# A minibinder against homogentisate 1,2-dioxygenase

The binder covered a patch of strands and loops on a target annotated as homogentisate 1,2-dioxygenase from Alphaproteobacteria. The strands presented a tryptophan, a histidine and basic side chains, while the neighboring loops offered glycine-rich backbone, a valine, another histidine and further charges. All structures and binding outcomes described here were computed, not measured.

Target sequence: MGQRLGTLVAGICLLAASGNALAQNANCPAGTNNLPPELGTWTARHPLTASASGMHAAPLEIGQAVDAQLQPTPNVRYIVRPEKPGGSVSYGGVMVFTVTRAGTYRVALGSGAWVDVLKDRKAIVSTGHGHGPDCSGIRKMVDFPLAPGRYTLQIAANGEAALPLMVARLP

Starting binder, 77 residues: MPRRPEMTDEDVDDMLKLLTAQYKLVRKQHPGLSEDEALRLAVEQFVKDFKGIPKQGGFNYFTAEEAAAAFRERQAQ

Here is the predicted structure of the unmutated complex.
Amino acid sequence: MGQRLGTLVAGICLLAASGNALAQNANCPAGTNNLPPELGTWTARHPLTASASGMHAAPLEIGQAVDAQLQPTPNVRYIVRPEKPGGSVSYGGVMVFTVTRAGTYRVALGSGAWVDVLKDRKAIVSTGHGHGPDCSGIRKMVDFPLAPGRYTLQIAANGEAALPLMVARLP
Amino acid sequence: MPRRPEMTDEDVDDMLKLLTAQYKLVRKQHPGLSEDEALRLAVEQFVKDFKGIPKQGGFNYFTAEEAAAAFRERQAQ
């Protein structure tokens, strides 16, 4: 996909029907997504309005991808201030999820926004991060080791109000 | 723009989306500044608001010089 904005950015999805087989070529033939099984529902997204605070934060179902509707950063009251909080021209929000099985959990995002996962108002240290698979639409993945319990997902510094995301347990 | 190996075109696009918004805000708030002065201020504010230790990939960091260069390249297109 031409991520470049040029006039032929048409290419956003128009050369979309094609791809180059060379390693790391960003062109993505139609129908290509390279999703691993634990993220297999990435394209079946449900709407979710992220909250501006931890009060009554919107629940996120593990394994379900969402199109999150974020809030303008000045309206968000983070529980733990993100390392990259973003300025007034960015978006963020708060969601909650419940872990029933200990394991490594992956937060997958359609952008490079900042992610925190909190337990008891403290940020969990991530164990890994990286870009998403080529042609998947996932731009960033961050991994967290989680025990059973209730967690808060904080998103910060996104460039748009809409953000595809999901949390999944790794095999 | 010279790019460190860990930054992708998508990282640059994400950064420029935010920096462009910041630039437009600066132009509105300070209409007397030249384009170069407005960009310098926008980059300063951008680095202040978005700079951090690179822990998660993506657009988590750019130097002011890298951000300005990328912005100018995009403007020339």

The binder's first helix ran past target His131, Arg139, Glu160 and Val89. Its second helix met the target loop around Gly86, and the binder loop that followed lay over target Trp114. Each variant was made by replacing binder residues in the current lead, the best design up to that point.

## Around target His131 and Gly86

Asp11→Ser shortened a first-helix residue that hydrogen-bonded to target His131. Owing to this replacement, the modelled complex weakened greatly. No reliable pose emerged, but serine plausibly lacked the reach or charge to hold the histidine.

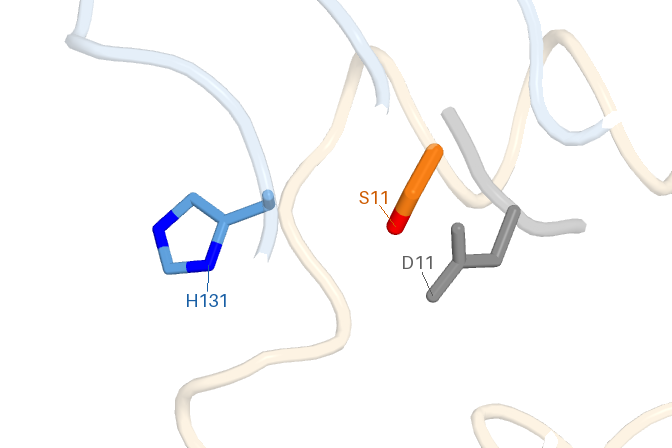
Asp11→Ser, with the old side chain in gray, the new one in orange and target His131 in blue. These views use one predicted model apiece and draw its polar contacts as dashes; some don't hold up in repeat predictions, and the text doesn't count them.

The next variant paired Asp13→Trp with Asp49→Leu. Asp13 had no consistent target contact, while Asp49, in the second helix, lay against target Gly86 and Gly87 and formed a backbone-to-backbone hydrogen bond with Gly86. The variant was expected to bind about as well as the current lead, which stayed in place. In a shifted pose, Trp13 grazed target Leu22 and Leu49 kept the backbone bond, which probably explained why the aspartate was dispensable.

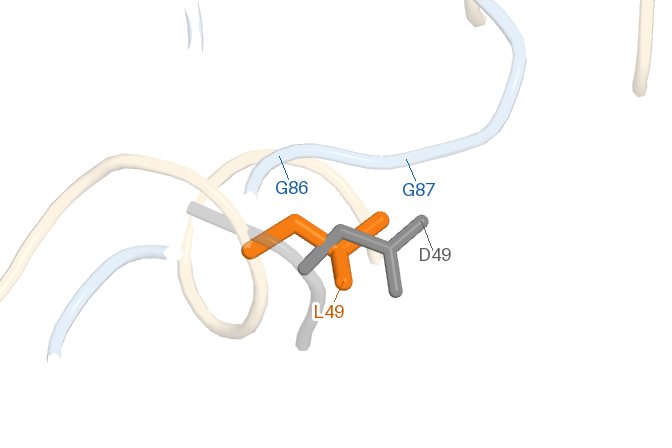
Asp49→Leu beside target Gly86 and Gly87.

Glu6→Asp and Phe59→Ile changed two loop residues: Glu6 brushed target His131, and Phe59 rested on target Gly112 and Ala113. Compared with the current lead, the pair was predicted to enhance affinity, and both were carried forward. The binder moved, with the Asp6 backbone hydrogen-bonding to target His131 and Ile59 lying against target Gly130 and His131. Closer engagement of that histidine may have helped, through either replacement.

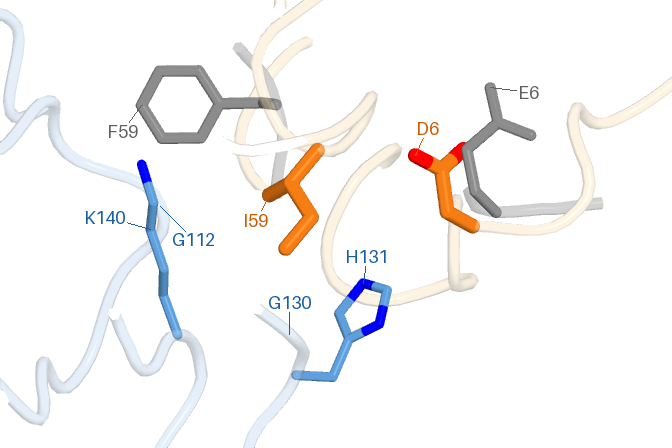
Phe59→Ile and Glu6→Asp with target Gly112, Gly130, His131 and Lys140, the old binder overlaid on the new pose.

Thr8→Glu altered a loop residue at the fringe of target His131, and Phe50→Trp enlarged a second-helix residue seated among target Lys84, Gly86, Val89, Ser90 and Ala157. With these replacements, the predicted complex weakened sharply and could not be placed with confidence. The indole may have been too large for the phenylalanine's seat, although Glu8 could also have been responsible.

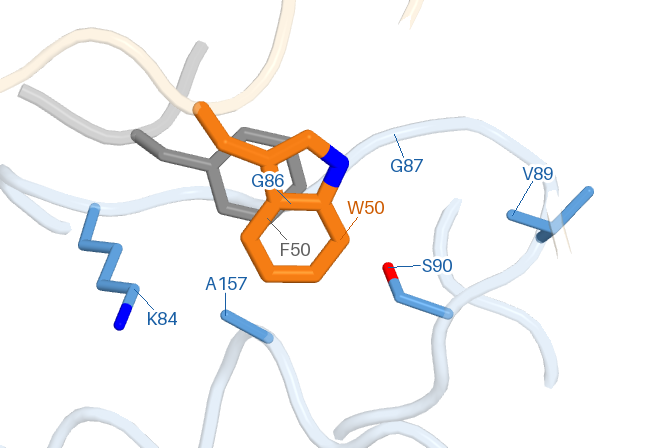
Phe50→Trp among target Lys84, Gly86, Gly87, Val89, Ser90 and Ala157.

Asp11→His changed the hydrogen-bond partner of target His131, and Leu18→Asn changed a first-helix residue resting on target Gly159. This variant was expected to bind far less tightly than the current lead, and it gave no dependable pose. A need for aspartate would fit both this result and the serine one, but putting a polar amide in place of a nonpolar contact may also have been costly.

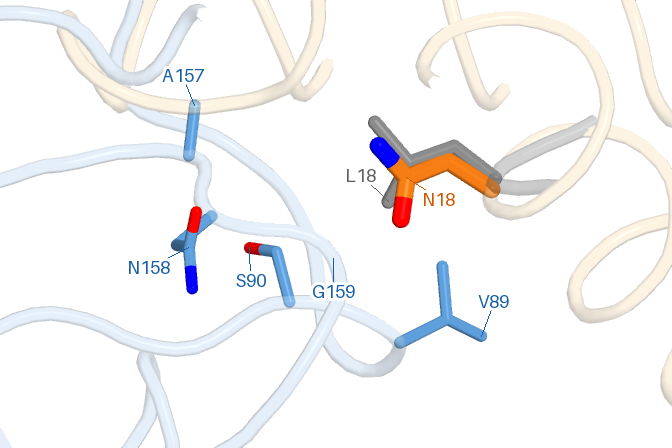
Leu18→Asn, overlaid on the earlier pose, with target Val89, Ser90, Ala157, Asn158 and Gly159.

## The flanks at target Arg139 and Lys84

Glu10→Arg came with Lys55→Ile. Glu10, in the first helix, lay against target Arg139 and hydrogen-bonded to it through the binder backbone. Loop residue Lys55 rested on target Trp114 and formed a salt bridge with target Asp116. Relative to the current lead, the pair was predicted to reduce affinity severely. Without a trustworthy pose, repulsion between the arginines and loss of the lysine's salt bridge both remained plausible causes.

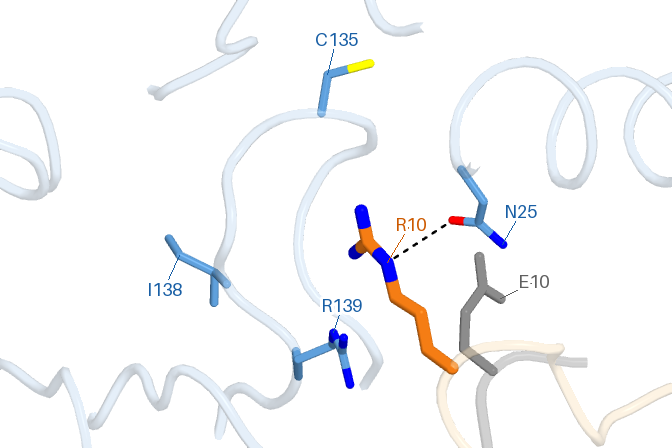
Glu10→Arg near target Asn25, Cys135, Ile138 and Arg139.

Lys51→Ile replaced a loop residue just past the second helix that only grazed target Glu83. Owing to this replacement, the modelled complex strengthened, and Ile51 was kept. In the shifted pose, the backbones of binder Ile51 and Val47 hydrogen-bonded to target Lys84, binder Ile53 settled against that lysine, and binder Asn60 reached target Trp114. Some contact with target His129 and His131 was lost. The branched side chain probably acted indirectly, by favoring a loop shape that presented backbone to the lysine.

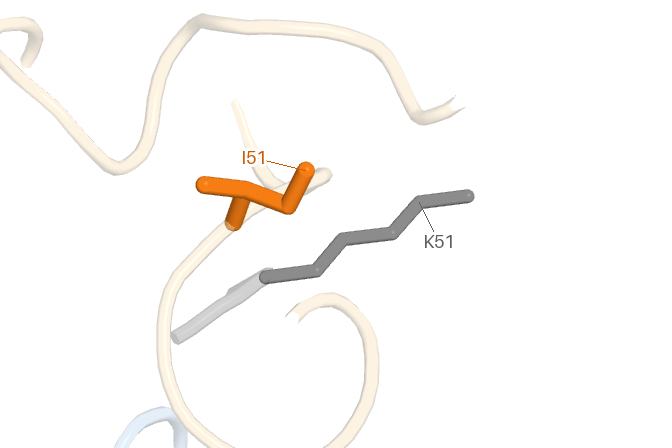
Lys51→Ile, with no target residue close enough to be drawn.

Pro5→Asp and Met7→Ile changed residues in the amino-terminal loop, neither in steady contact with the target. The variant was expected to bind more tightly than the current lead and took its place. Asp5 still made no steady contact, and Ile7 skimmed target His131. Target His129 gained a hydrogen bond from binder Tyr61 and lost one with the backbone of binder Lys55. These small changes did not clearly explain the gain.

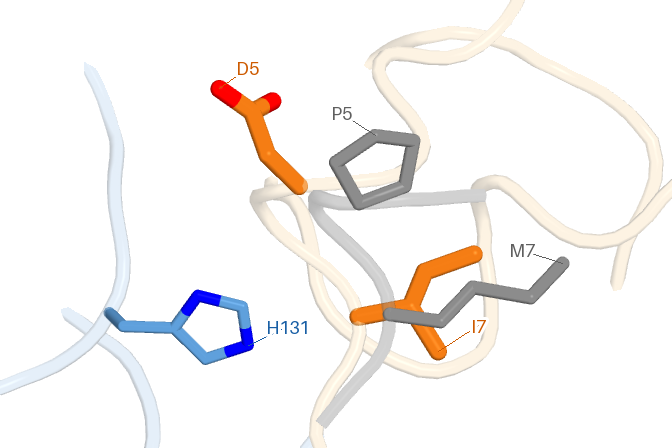
Met7→Ile and Pro5→Asp with target His131.

Asp5→Pro restored the proline at a position without steady contact, while Glu10→Gly removed a side chain that by then formed a salt bridge with target Arg139. Compared with the current lead, the pair was predicted to enhance affinity, and both were retained. Gly10 lightly touched target Ala23 and Arg139, and the pose shifted so that binder Lys55 lay against target Glu83. The salt bridge appeared dispensable, and a smaller residue may have let the binder settle differently, though the proline's share was not isolated.

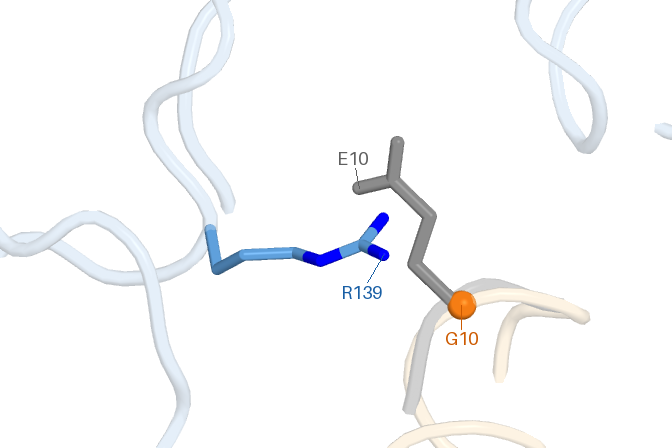
Glu10→Gly beside target Arg139, the old binder overlaid on the new pose.

## The patch at target Val89

Ala21→Met enlarged a first-helix contact with target Val89, and Asp49→Tyr changed the residue lying on target Gly86 and Gly87. With both replacements, the predicted complex stayed about as stable as before, and neither was adopted. The pose shifted, but Met21 still met target Val89, while Tyr49 added contact with target Pro85 and kept the backbone bond to Gly86. As with leucine, the backbone at position 49 seemed to matter more than the side chain.

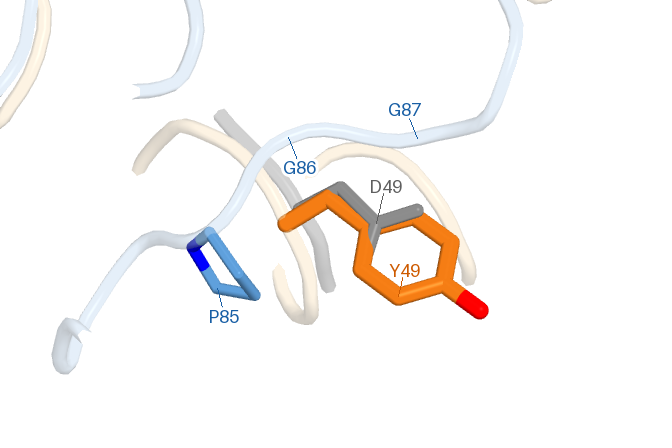
Asp49→Tyr beside target Pro85, Gly86 and Gly87.

Leu25→Ala trimmed another first-helix contact with target Val89, and Gly57→Asp added a side chain where the binder loop brushed target His129. This variant was expected to bind much less tightly than the current lead. Ala25 scarcely reached the valine. Asp57 met target Trp114 and formed a salt bridge with target Lys140, but the pose moved and binder Ile53 left target Lys84 and Trp114. Lost nonpolar packing, lost glycine flexibility or both probably outweighed the new charge pair.

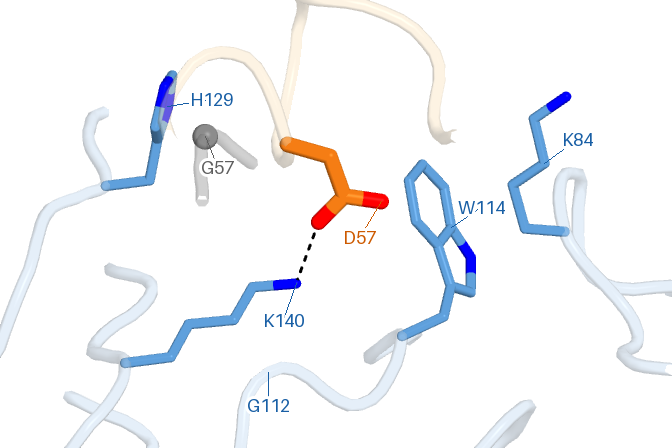
Gly57→Asp with target Lys84, Gly112, Trp114, His129 and Lys140.

## The binder loop over target Trp114

Ile53→Pro replaced a loop residue nestled against target Glu83, Lys84 and Trp114. Against the current lead, it was predicted to reduce affinity greatly. Pro53 only grazed target Lys84, the pose shifted, and binder Tyr61 lost its hydrogen bond to target His129. Proline probably could not fill the isoleucine's space, and its ring may also have distorted the loop.

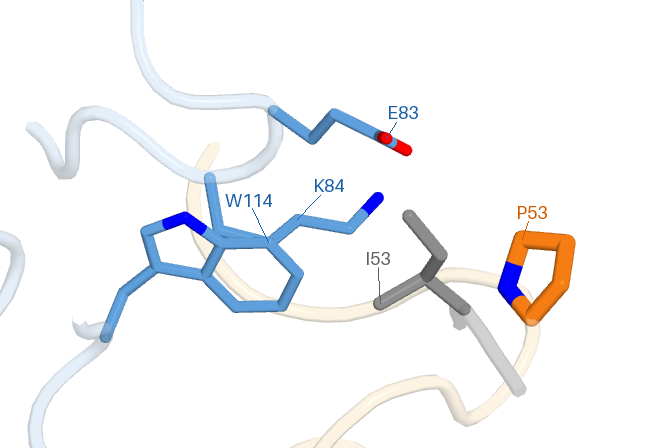
Ile53→Pro beside target Glu83, Lys84 and Trp114.

Asn60→Asp put a charge on a loop residue that leaned on target Trp114. Owing to this replacement, the modelled complex weakened. Asp60 hardly reached the tryptophan, and although the first helix gained contacts in the shifted pose, binder Val47 and Ile53 lost theirs with target Lys84. A carboxylate is harder to strip of water than an amide, which may have made it a poorer neighbor for the indole.

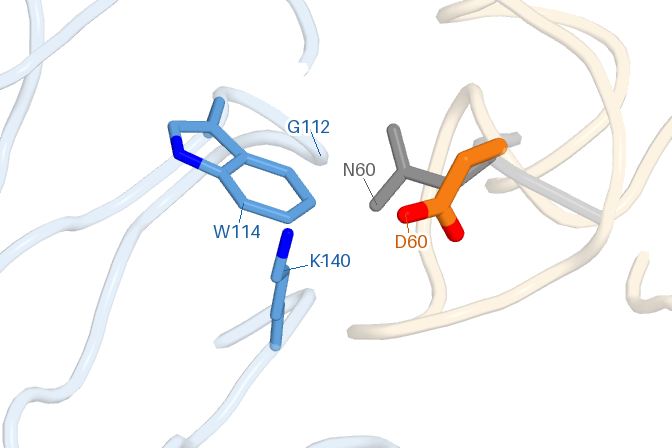
Asn60→Asp with target Gly112, Trp114 and Lys140.

Gln56→Phe was combined with Asn60→Gln. Gln56 lay against target Trp114, Lys140 and Val142, hydrogen-bonding to that lysine and to the backbone of target Val115, while Asn60 touched the same tryptophan. The variant was expected to bind far less tightly than the current lead. In the altered pose, Phe56 merely brushed target His129, whereas Gln60 kept the tryptophan contact and hydrogen-bonded to target Lys140 and the target Gly112 backbone. Loss of the Gln56 hydrogen bonds was a likely cause, though neither replacement was tested alone.

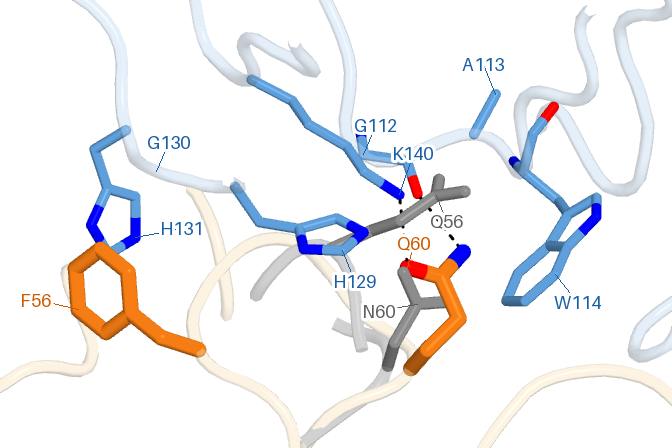
Gln56→Phe and Asn60→Gln with target residues including Gly112, Trp114, His129 and Lys140, the old binder overlaid on the new pose.

Ile53→Val took one carbon from the side chain resting on target Glu83, Lys84 and Trp114. Compared with the current lead, it was predicted to reduce affinity. Val53 made no consistent target contact. Since valine kept the branching and nonpolar character, reach seemed to be what this position needed, in line with the larger loss for proline.

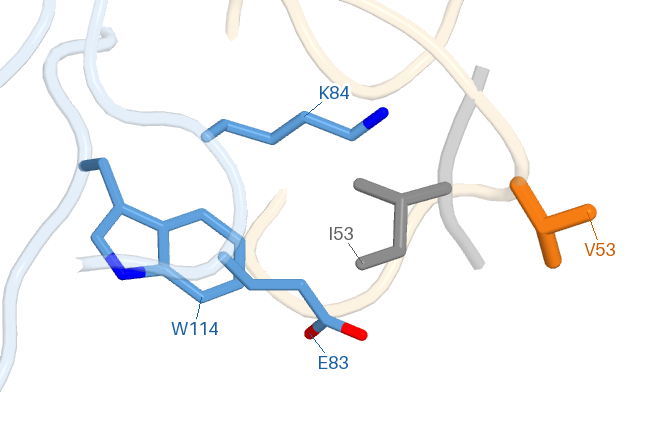
Ile53→Val beside target Glu83, Lys84 and Trp114.

## The interface as a whole

The best design carried Glu6→Asp, Met7→Ile, Glu10→Gly, Lys51→Ile and Phe59→Ile. It was predicted to bind far better than the starting binder, with a confidently modelled interface.

Final binder: MPRRPDITDGDVDDMLKLLTAQYKLVRKQHPGLSEDEALRLAVEQFVKDFIGIPKQGGINYFTAEEAAAAFRERQAQ

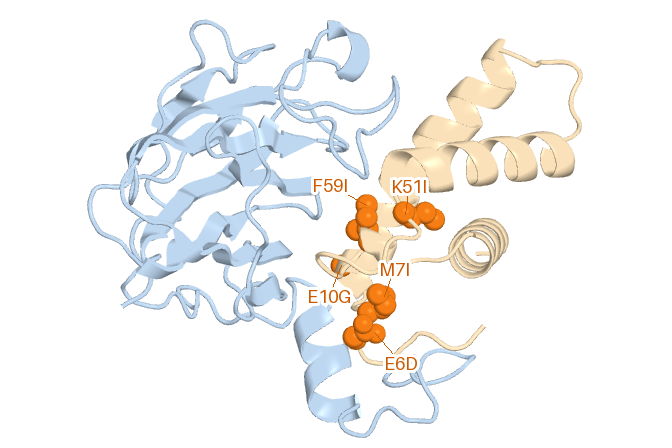
The final complex, with the target in pale blue, the binder in pale orange and side chains that differ from the start as orange spheres.

The predictions favored a binder that held target His131 on one side and target Lys84 and Trp114 on the other. Single replacements gave the clearest preferences: aspartate at binder position 11 to bond with the histidine, isoleucine at 53 to span the lysine and tryptophan, a neutral amide at 60, and isoleucine over lysine at 51.

Paired replacements suggested, less firmly, keeping binder Gln56 for hydrogen bonds along the target strands, Lys55 beside the target's acidic residues, Phe50 against the target's Gly86 loop, and leucines at 18 and 25 for nonpolar packing. Binder positions 13, 21 and 49 tolerated larger side chains without predicted benefit, and position 10 did not need an acid.

The predictions argued against shortening binder Asp11 or Ile53, placing proline at 53, or introducing an acid at 60. Arginine at 10, tryptophan at 50, phenylalanine at 56 and aspartate at 57 were also suspect, each having appeared in a pair with much weaker predicted binding.